The target is a type II toxin-antitoxin system HicB family antitoxin from Desulfonatronum.

Target sequence: MQTLEYKNYMARVDFDARDNILVGRITEIEDMVSFHASTTEELNVAFVEAVEDYLSTCKAMGKPPSRTMSDKVTI

Starting minibinder: PINYKERKVSIDFIPFKIREQFADEDGDVFLAYDEKGDRPSYTAYSKEEAELLLELGYQVFKLYRTDDGELEAVELILQ

This is the structural model for those sequences.
């Protein structure tokens, strides 16, 4: 389990041994977006939900969402 | 400005590995949760954004460091 991708957001996954859970963080953006779950399957769901929640919250705040440090995502 | 009070809460609701992501922050951090979330929908670093999130109906927690360097949390509750 290396990286996850959804809507051009990438995340890396770590294991939290103290809480015995999987933790993910969206990479290469200024905003901090994290998620967690007990299983790989649940982590994929949590990632998609975290991206959607972040986008919805940015919209509600009237704020453009961050993208990867490179706008070298697909041209 | 909006009126809110702070209610002390245990920081244990945040997984340890996620708490570590805030270890190097110099100032307060504000975590906004939607009604069913077990994780933040948004992380803010300013009081102004936190107040906006409260007005939008999010549950907002402030993480801060005590004088002893410990990370603590309060819930911001609209009056």
């Amino acid at each position: 389990m290396q990286t996850l991708e959804y809507k051009n957001y990438m995340a890396r996954v770590d294991f939290d041994a103290r809480d015995n859970i999987l933790v993910g963080r969206i990479t290469e953006i200024e905003d901090m977006v994290s998620f967690h779950a007990s299983t790989t399957e649940e982590l994929n769901v949590a990632f998609v939900e975290a991206v959607e929640d972040y986008l919805s919250t940015c919209k509600a705040m009237g704020k453009p969402p961050s993208r990867t440090m490179s706008d070298k995502v697909t041209i | 400005p909006i009126n809110y009070k702070e209610r002390k809460v245990s920081i244990d609701f945040i997984p340890f590995k996620i708490r570590e992501q805030f270890a190097d922050e110099d100032g307060d951090v504000f975590l906004a949760y939607d009604e069913k979330g077990d994780r933040p929908s948004y992380t803010a670093y300013s009081k102004e954004e936190a107040e906006l999130l409260l007005e939008l109906g999010y549950q907002v927690f402030k993480l801060y460091r005590t004088d002893d360097g410990e990370l603590e949390a309060v819930e911001l509750i609209l009056q």

All structures and binding effects described here are computed predictions, not measurements.

Round 1 introduces A32K and Y42W. Binder A32, in strand 2, has no stable contact, while Y42, in strand 3, lies against target Y54, T57, C58 and M61 and hydrogen-bonds to K63. With these substitutions, the binder is predicted to grip the target better, and it becomes the working design. The pose shifts: K32 hydrogen-bonds to target T57, W42 pairs backbones with target S34, and binder K36 forms a salt bridge with target D53. Strand pairing and charge matching probably both help.

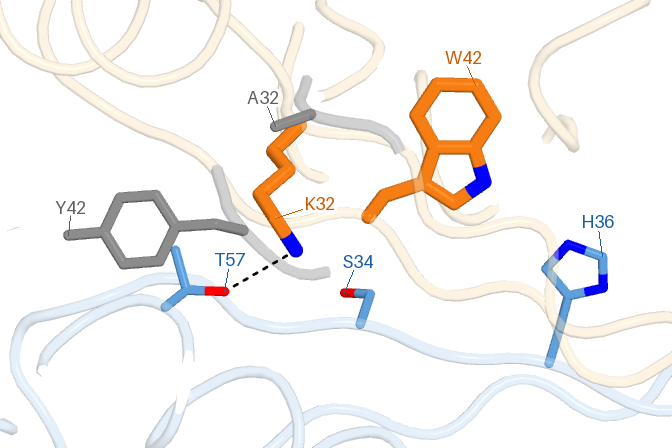
Y42W and A32K near target S34, H36 and T57, with the old binder overlaid on the new pose (old side chains gray, new orange, target residues blue). Here and below, any dashes link polar atoms that lie close in one sampled model; the text follows the consensus of the predictions, so the two can differ.

Round 2 tests F16Y and P40S. Binder F16, in helix 1, touches target R18 and bonds through its backbone to D16 and D19; P40, in strand 3, pairs with target H36. Following these changes, the target is expected to be bound about as well as by the working design, which stands. Y16 keeps the same contacts and S40 adds a hydrogen bond to target H36, perhaps offset by the loss of binder K36's salt bridge.

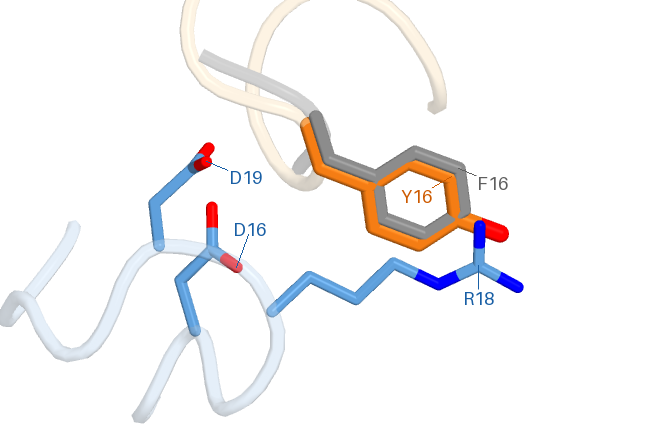
F16Y beside target D16, R18 and D19.

Round 3 combines F16Y and P40S with K17L and K36R. Binder K17, in helix 1, contacts target D16 and V23; K36, in strand 2, bridges to target D53. Relative to the working design, predicted affinity is raised, and all four are kept. L17 preserves the contacts, while R36 retains the bridge and also lies along target E49. Comparison with round 2 points to these two, though not to either alone: leucine may suit the nonpolar valine, and arginine the acidic helix.

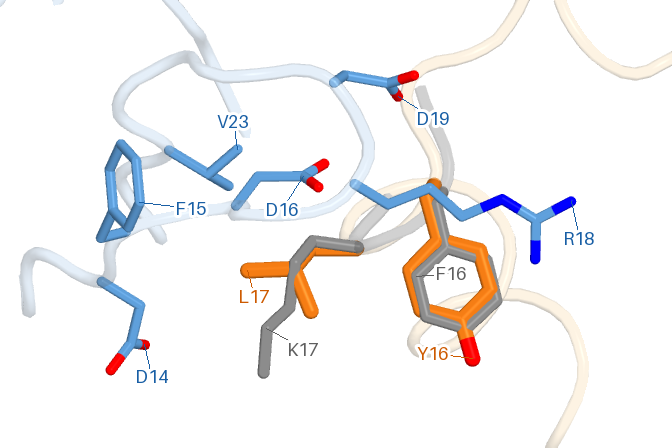
K17L and F16Y near target D16, R18, D19 and V23.

Round 4 makes P15R, I18V and F22T. Binder loop residue P15 rests on target I21 and H36; in helix 1, I18 covers target V23, S34 and H36, and F22 covers M32 and S34. With them, the modelled grip is worse. R15 only grazes target D19, and V18 and T22 lose contact, suggesting that this face needs nonpolar bulk.

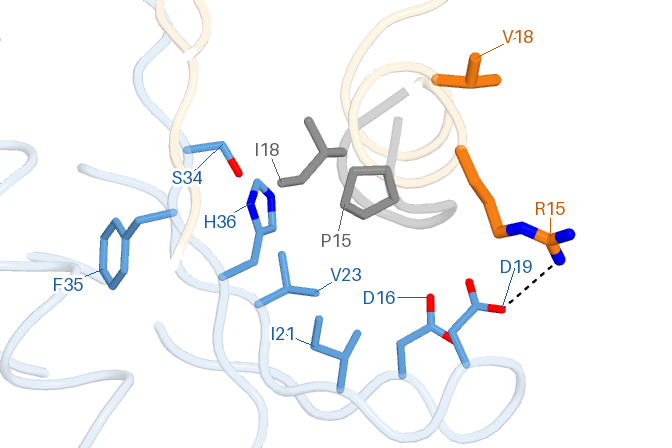
P15R and I18V near target I21, V23, S34 and H36.

Round 5 brings P15E, F22M, A44T and L53I. Besides the P15 and F22 contacts, binder A44 (strand 3) pairs backbones with target M32, and L53 (helix 2) touches target T57 and M61. Afterwards, the target is predicted to be bound far worse than by the working design. The pose shifts, E15 and M22 disengage, T44 loses the pairing and I53 keeps only target M61, so the loss is probably shared.

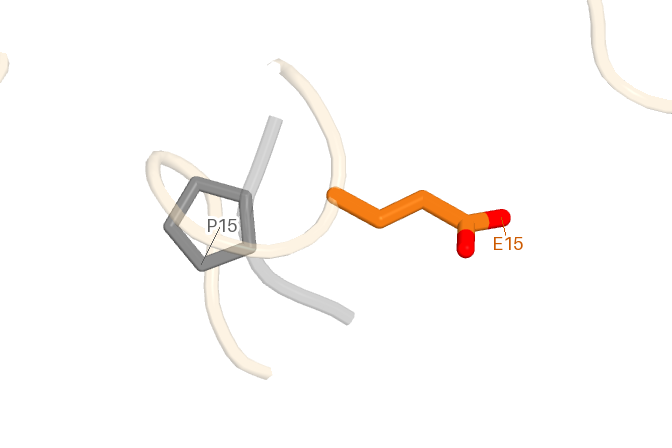
P15E, with the old binder overlaid on the new pose.

Consider Q21D, R39H and Y45S in round 6. Binder Q21 (helix 1) touches target R25 and hydrogen-bonds to S34, R39 (strand 3) bridges to target E42 and E49, and loop residue Y45 touches target M61. Computed affinity is greatly lowered. D21 gains a salt bridge with target R25, but H39 moves to target H36 and S45 touches nothing. The new bridge apparently cannot repay these losses.

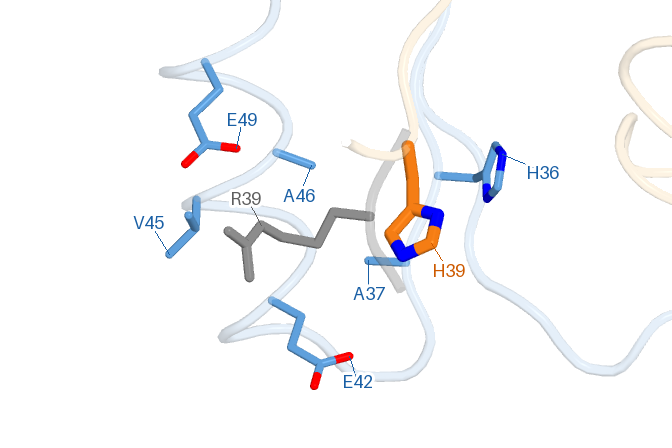
R39H near target H36, E42 and E49.

Round 7 applies R39K, S40R and A44R in strand 3, where the old residues bridge to target E42 and E49, pair with H36 and pair with M32, respectively. With these, the binder is predicted to grip far worse. The backbone pairing survives, but K39 has no stable contact, so added positive charge alone seems insufficient.

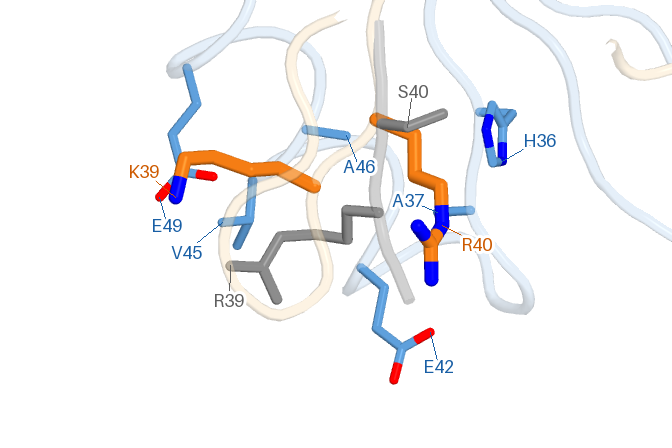
S40R and R39K near target H36, E42 and E49.

Round 8 tests Y16K, R36D, D38N and R39K. Binder Y16 touches target R18, loop residue D38 sits near the like-charged target E42, and R36 and R39 bridge to the target's acidic helix. Following these changes, the target is expected to be bound worse than by the working design. K16 bridges to target D19, but N38 makes little contact, K39 forms no bridge, and D36 faces target E49, probably repelling it.

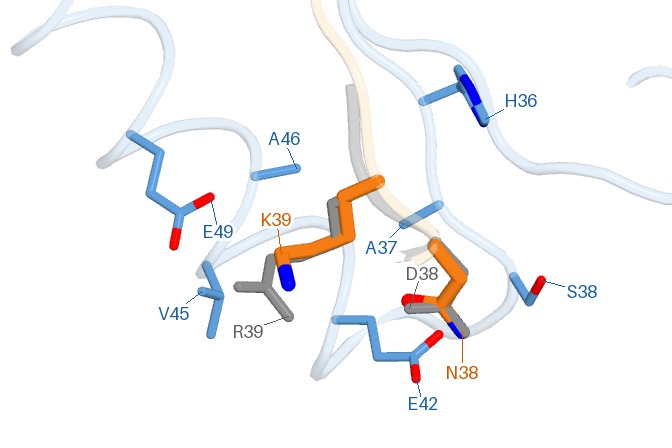
R39K and D38N near target S38, E42 and E49.

Round 9 makes K32R, D34E, R36G and S41G. Binder K32 bonds to target T57, D34 (strand 2) and R36 adjoin target D53, and S41 (strand 3) touches target F35 and A50. Predicted affinity is much lower. R32 bridges to target D53, but E34 presses a like charge against it. The glycines give up side-chain contacts and may loosen the sheet.

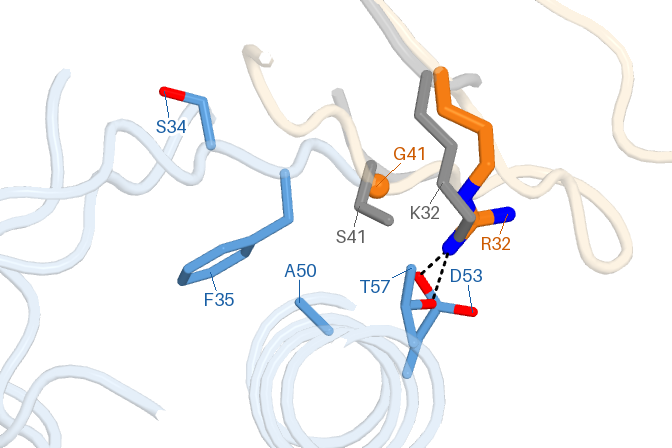
S41G and K32R near target F35, A50, D53 and T57.

Round 10 introduces Y16K, Q21T, R39Y and L53F, at positions touching target R18, S34, E42 and M61, respectively. With them, the modelled grip is far worse. No reliable pose emerges, so contacts cannot explain the result.

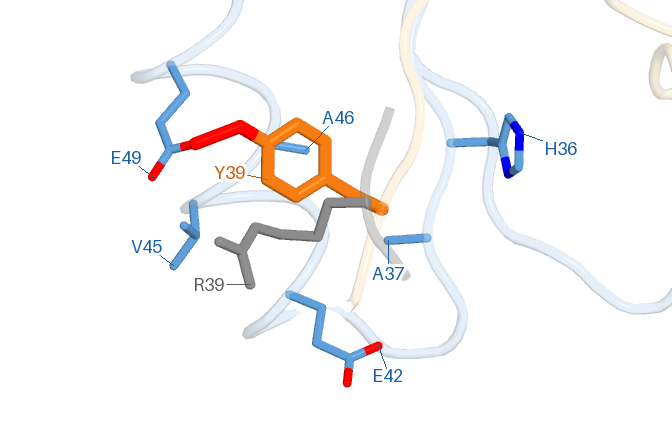
R39Y with target H36, E42 and E49.

Round 11 makes P1G and A23I in loops and T66N in strand 4, all without stable target contacts. Following these substitutions, the target is predicted to be bound better than by the working design, and all three are kept. The new residues also make no stable contact. Elsewhere, binder R36 adds a bridge to target E49 and L17 reaches target D14, while K32 and S40 lose hydrogen bonds. Any effect is presumably indirect.

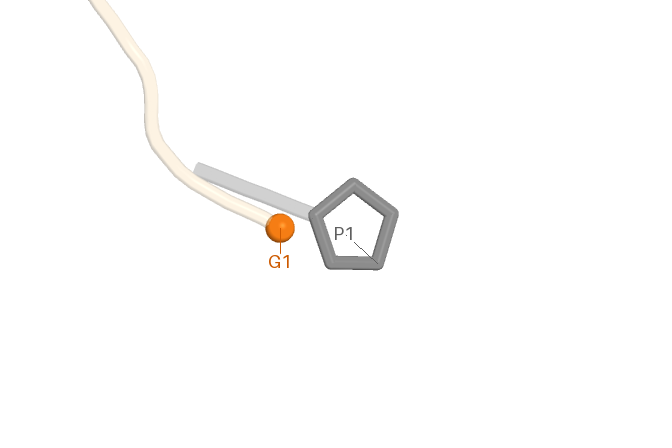
P1G in the binder.

Consider R39K, S40T and T43V in round 12. In strand 3, binder R39 bridges to target E42 and E49, S40 pairs with target H36, and T43 touches target V33. Relative to the working design, computed affinity is lowered. T40 and V43 keep their contacts, while K39 lies along the target helix without salt bridges. Arginine's broader charged group probably spans the glutamates better.

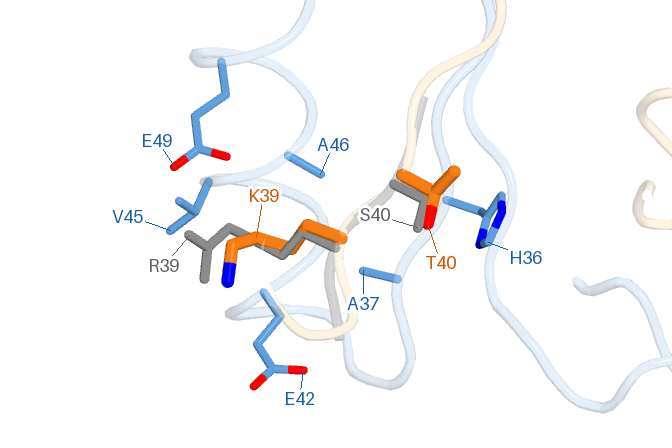
R39K and S40T near target H36, E42 and E49.

Round 13 tests Y16W, D34P and L52V. Binder Y16 touches target R18, D34 lies near target D53, and L52 (helix 2) rests on target M61. With these, the binder is predicted to grip far worse. W16 keeps its contacts, but V52 scarcely reaches the methionine. P34 removes a charge conflict yet may distort strand 2.

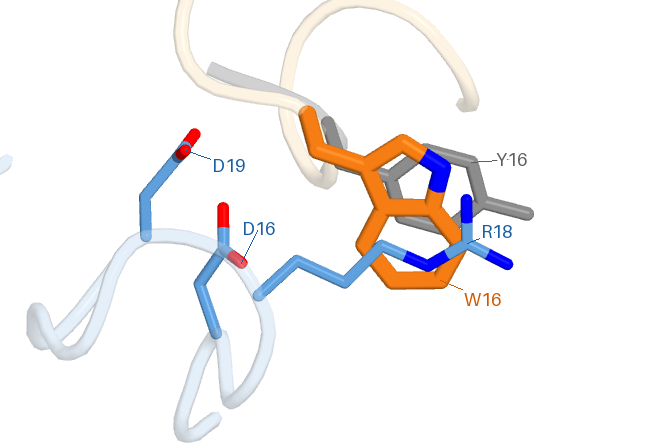
Y16W beside target D16, R18 and D19.

Round 14 applies R39Y and S40H, replacing the binder residues that bridge to target E42 and E49 and pair with H36. Afterwards, the target is expected to be bound worse than by the working design. H40 preserves the pairing, but Y39 touches only target V45 and A46, again implicating the lost salt bridges.

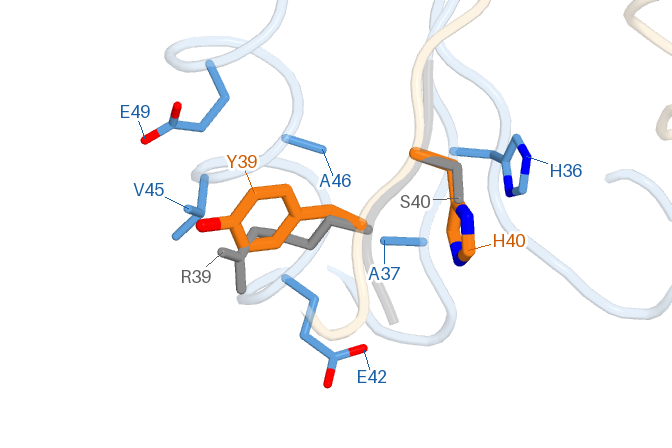
R39Y and S40H near target H36, V45 and A46.

Round 15 brings D38N, W42Y and A44P. Binder D38 now hydrogen-bonds to target S38, W42 to target S34 and H36, and A44 to the target M32 backbone. Predicted affinity is greatly lowered. N38 loses its bonds, Y42 keeps the pairing but loses the bond to target H36, and P44, lacking an amide hydrogen, no longer pairs. A frayed strand edge is a likely contributor.

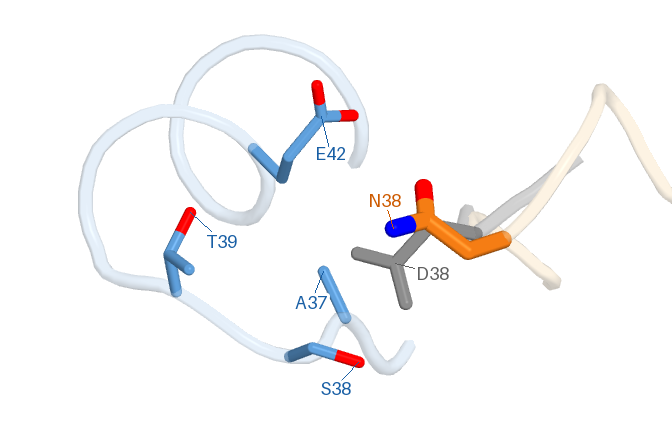
D38N near target A37, S38 and E42.

Round 16 makes R36H, R39H and S41A. The binder arginines bridge to target E42, E49 and D53, and S41 touches target F35. With these substitutions, the modelled grip is worse. A41 keeps its contact and H39 hydrogen-bonds to the glutamates, but H36 hardly engages. Shorter, mostly neutral histidine seems a poor substitute for arginine.

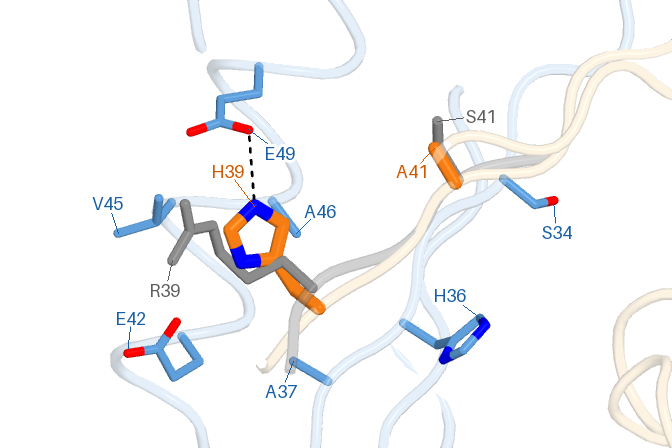
R39H and S41A near target S34, E42 and E49.

Round 17 tests Y16K, D34S, D38V and R39K, at positions adjoining target R18, D53, S38 and E42, respectively. Following these changes, the target is predicted to be bound far worse than by the working design. K16 bridges to target D19 and binder S34 bonds to target D53, but V38 loses the bonds to target S38 and K39 forms no bridge. These losses apparently dominate.

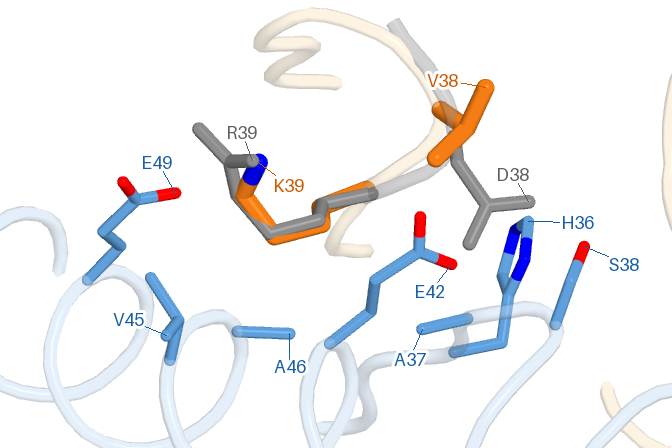
R39K and D38V near target S38, E42 and E49.

Consider Y16F, R36G, R39K and T43Y in round 18. Binder Y16 bonds to target D16 and D19, the arginines hold the acidic helix, and T43 touches target V33. Computed affinity is much lower. Y43 reaches target A50, D53 and Y54, and K39 bridges to target E49. However, F16 loses the bond to target D16 and G36 has no contact, so the thinner charge network probably outweighs the new packing.

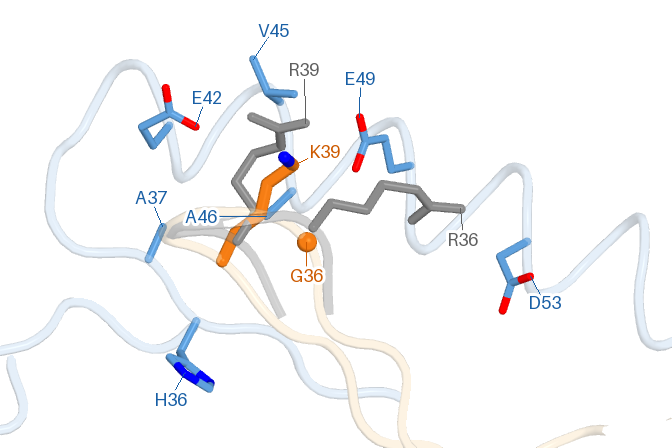
R39K and R36G near target E42, E49 and D53.

Round 19 introduces Q21L, R36N and D38P. Binder Q21 bonds to target S34, R36 to target E49 and D53, and D38 to target S38. With them, the binder is predicted to grip far worse. L21 only brushes the target, while N36 and P38 make contact without those bonds, suggesting that these sites need polar partnerships beyond simple contact.

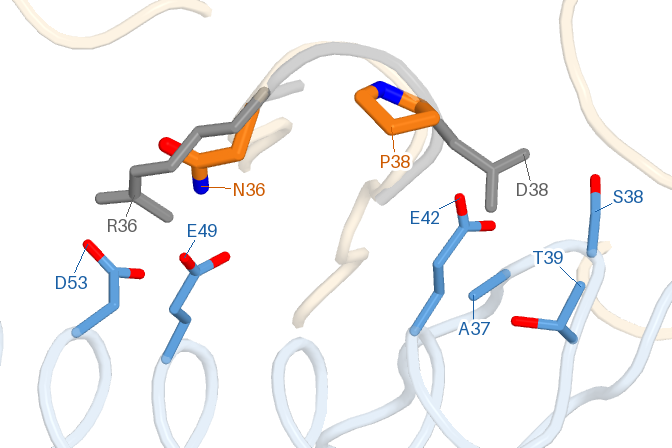
D38P and R36N near target S38, E42, E49 and D53.

The best design is that of round 11, which is predicted to bind far better than the start, with a confidently modelled interface. It carries P1G, F16Y, K17L, A23I, A32K, K36R, P40S, Y42W and T66N.

Final sequence: GINYKERKVSIDFIPYLIREQFIDEDGDVFLKYDERGDRSSWTAYSKEEAELLLELGYQVFKLYRNDDGELEAVELILQ

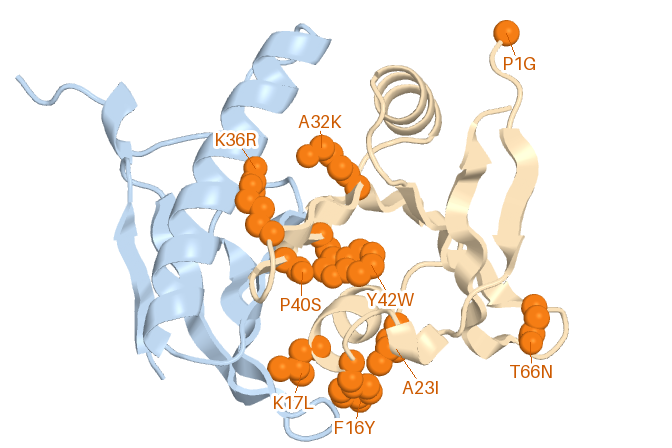
The final complex, with the target pale blue, the binder pale orange and side chains that differ from the start as orange spheres.

Because substitutions always came in groups, the preferences at individual positions are inferences. The predictions favor a binder strand whose S40, W42 and A44 pair with the backbone of target H36, S34 and M32, and arginines at binder 36 and 39 facing target E42, E49 and D53. They also favor nonpolar side chains at binder 15, 17, 18 and 22 over the target's sheet, an aromatic ring at 16 beside target R18, and Y45, L52 and L53 around target M61. Binder Q21 and D38 supply hydrogen bonds to target S34 and S38, the latter despite a nearby like charge. The predictions disfavor replacing either arginine, even with lysine at 39, adding negative charge opposite the acidic helix, shrinking the nonpolar contacts, and placing proline or glycine within the interface strands.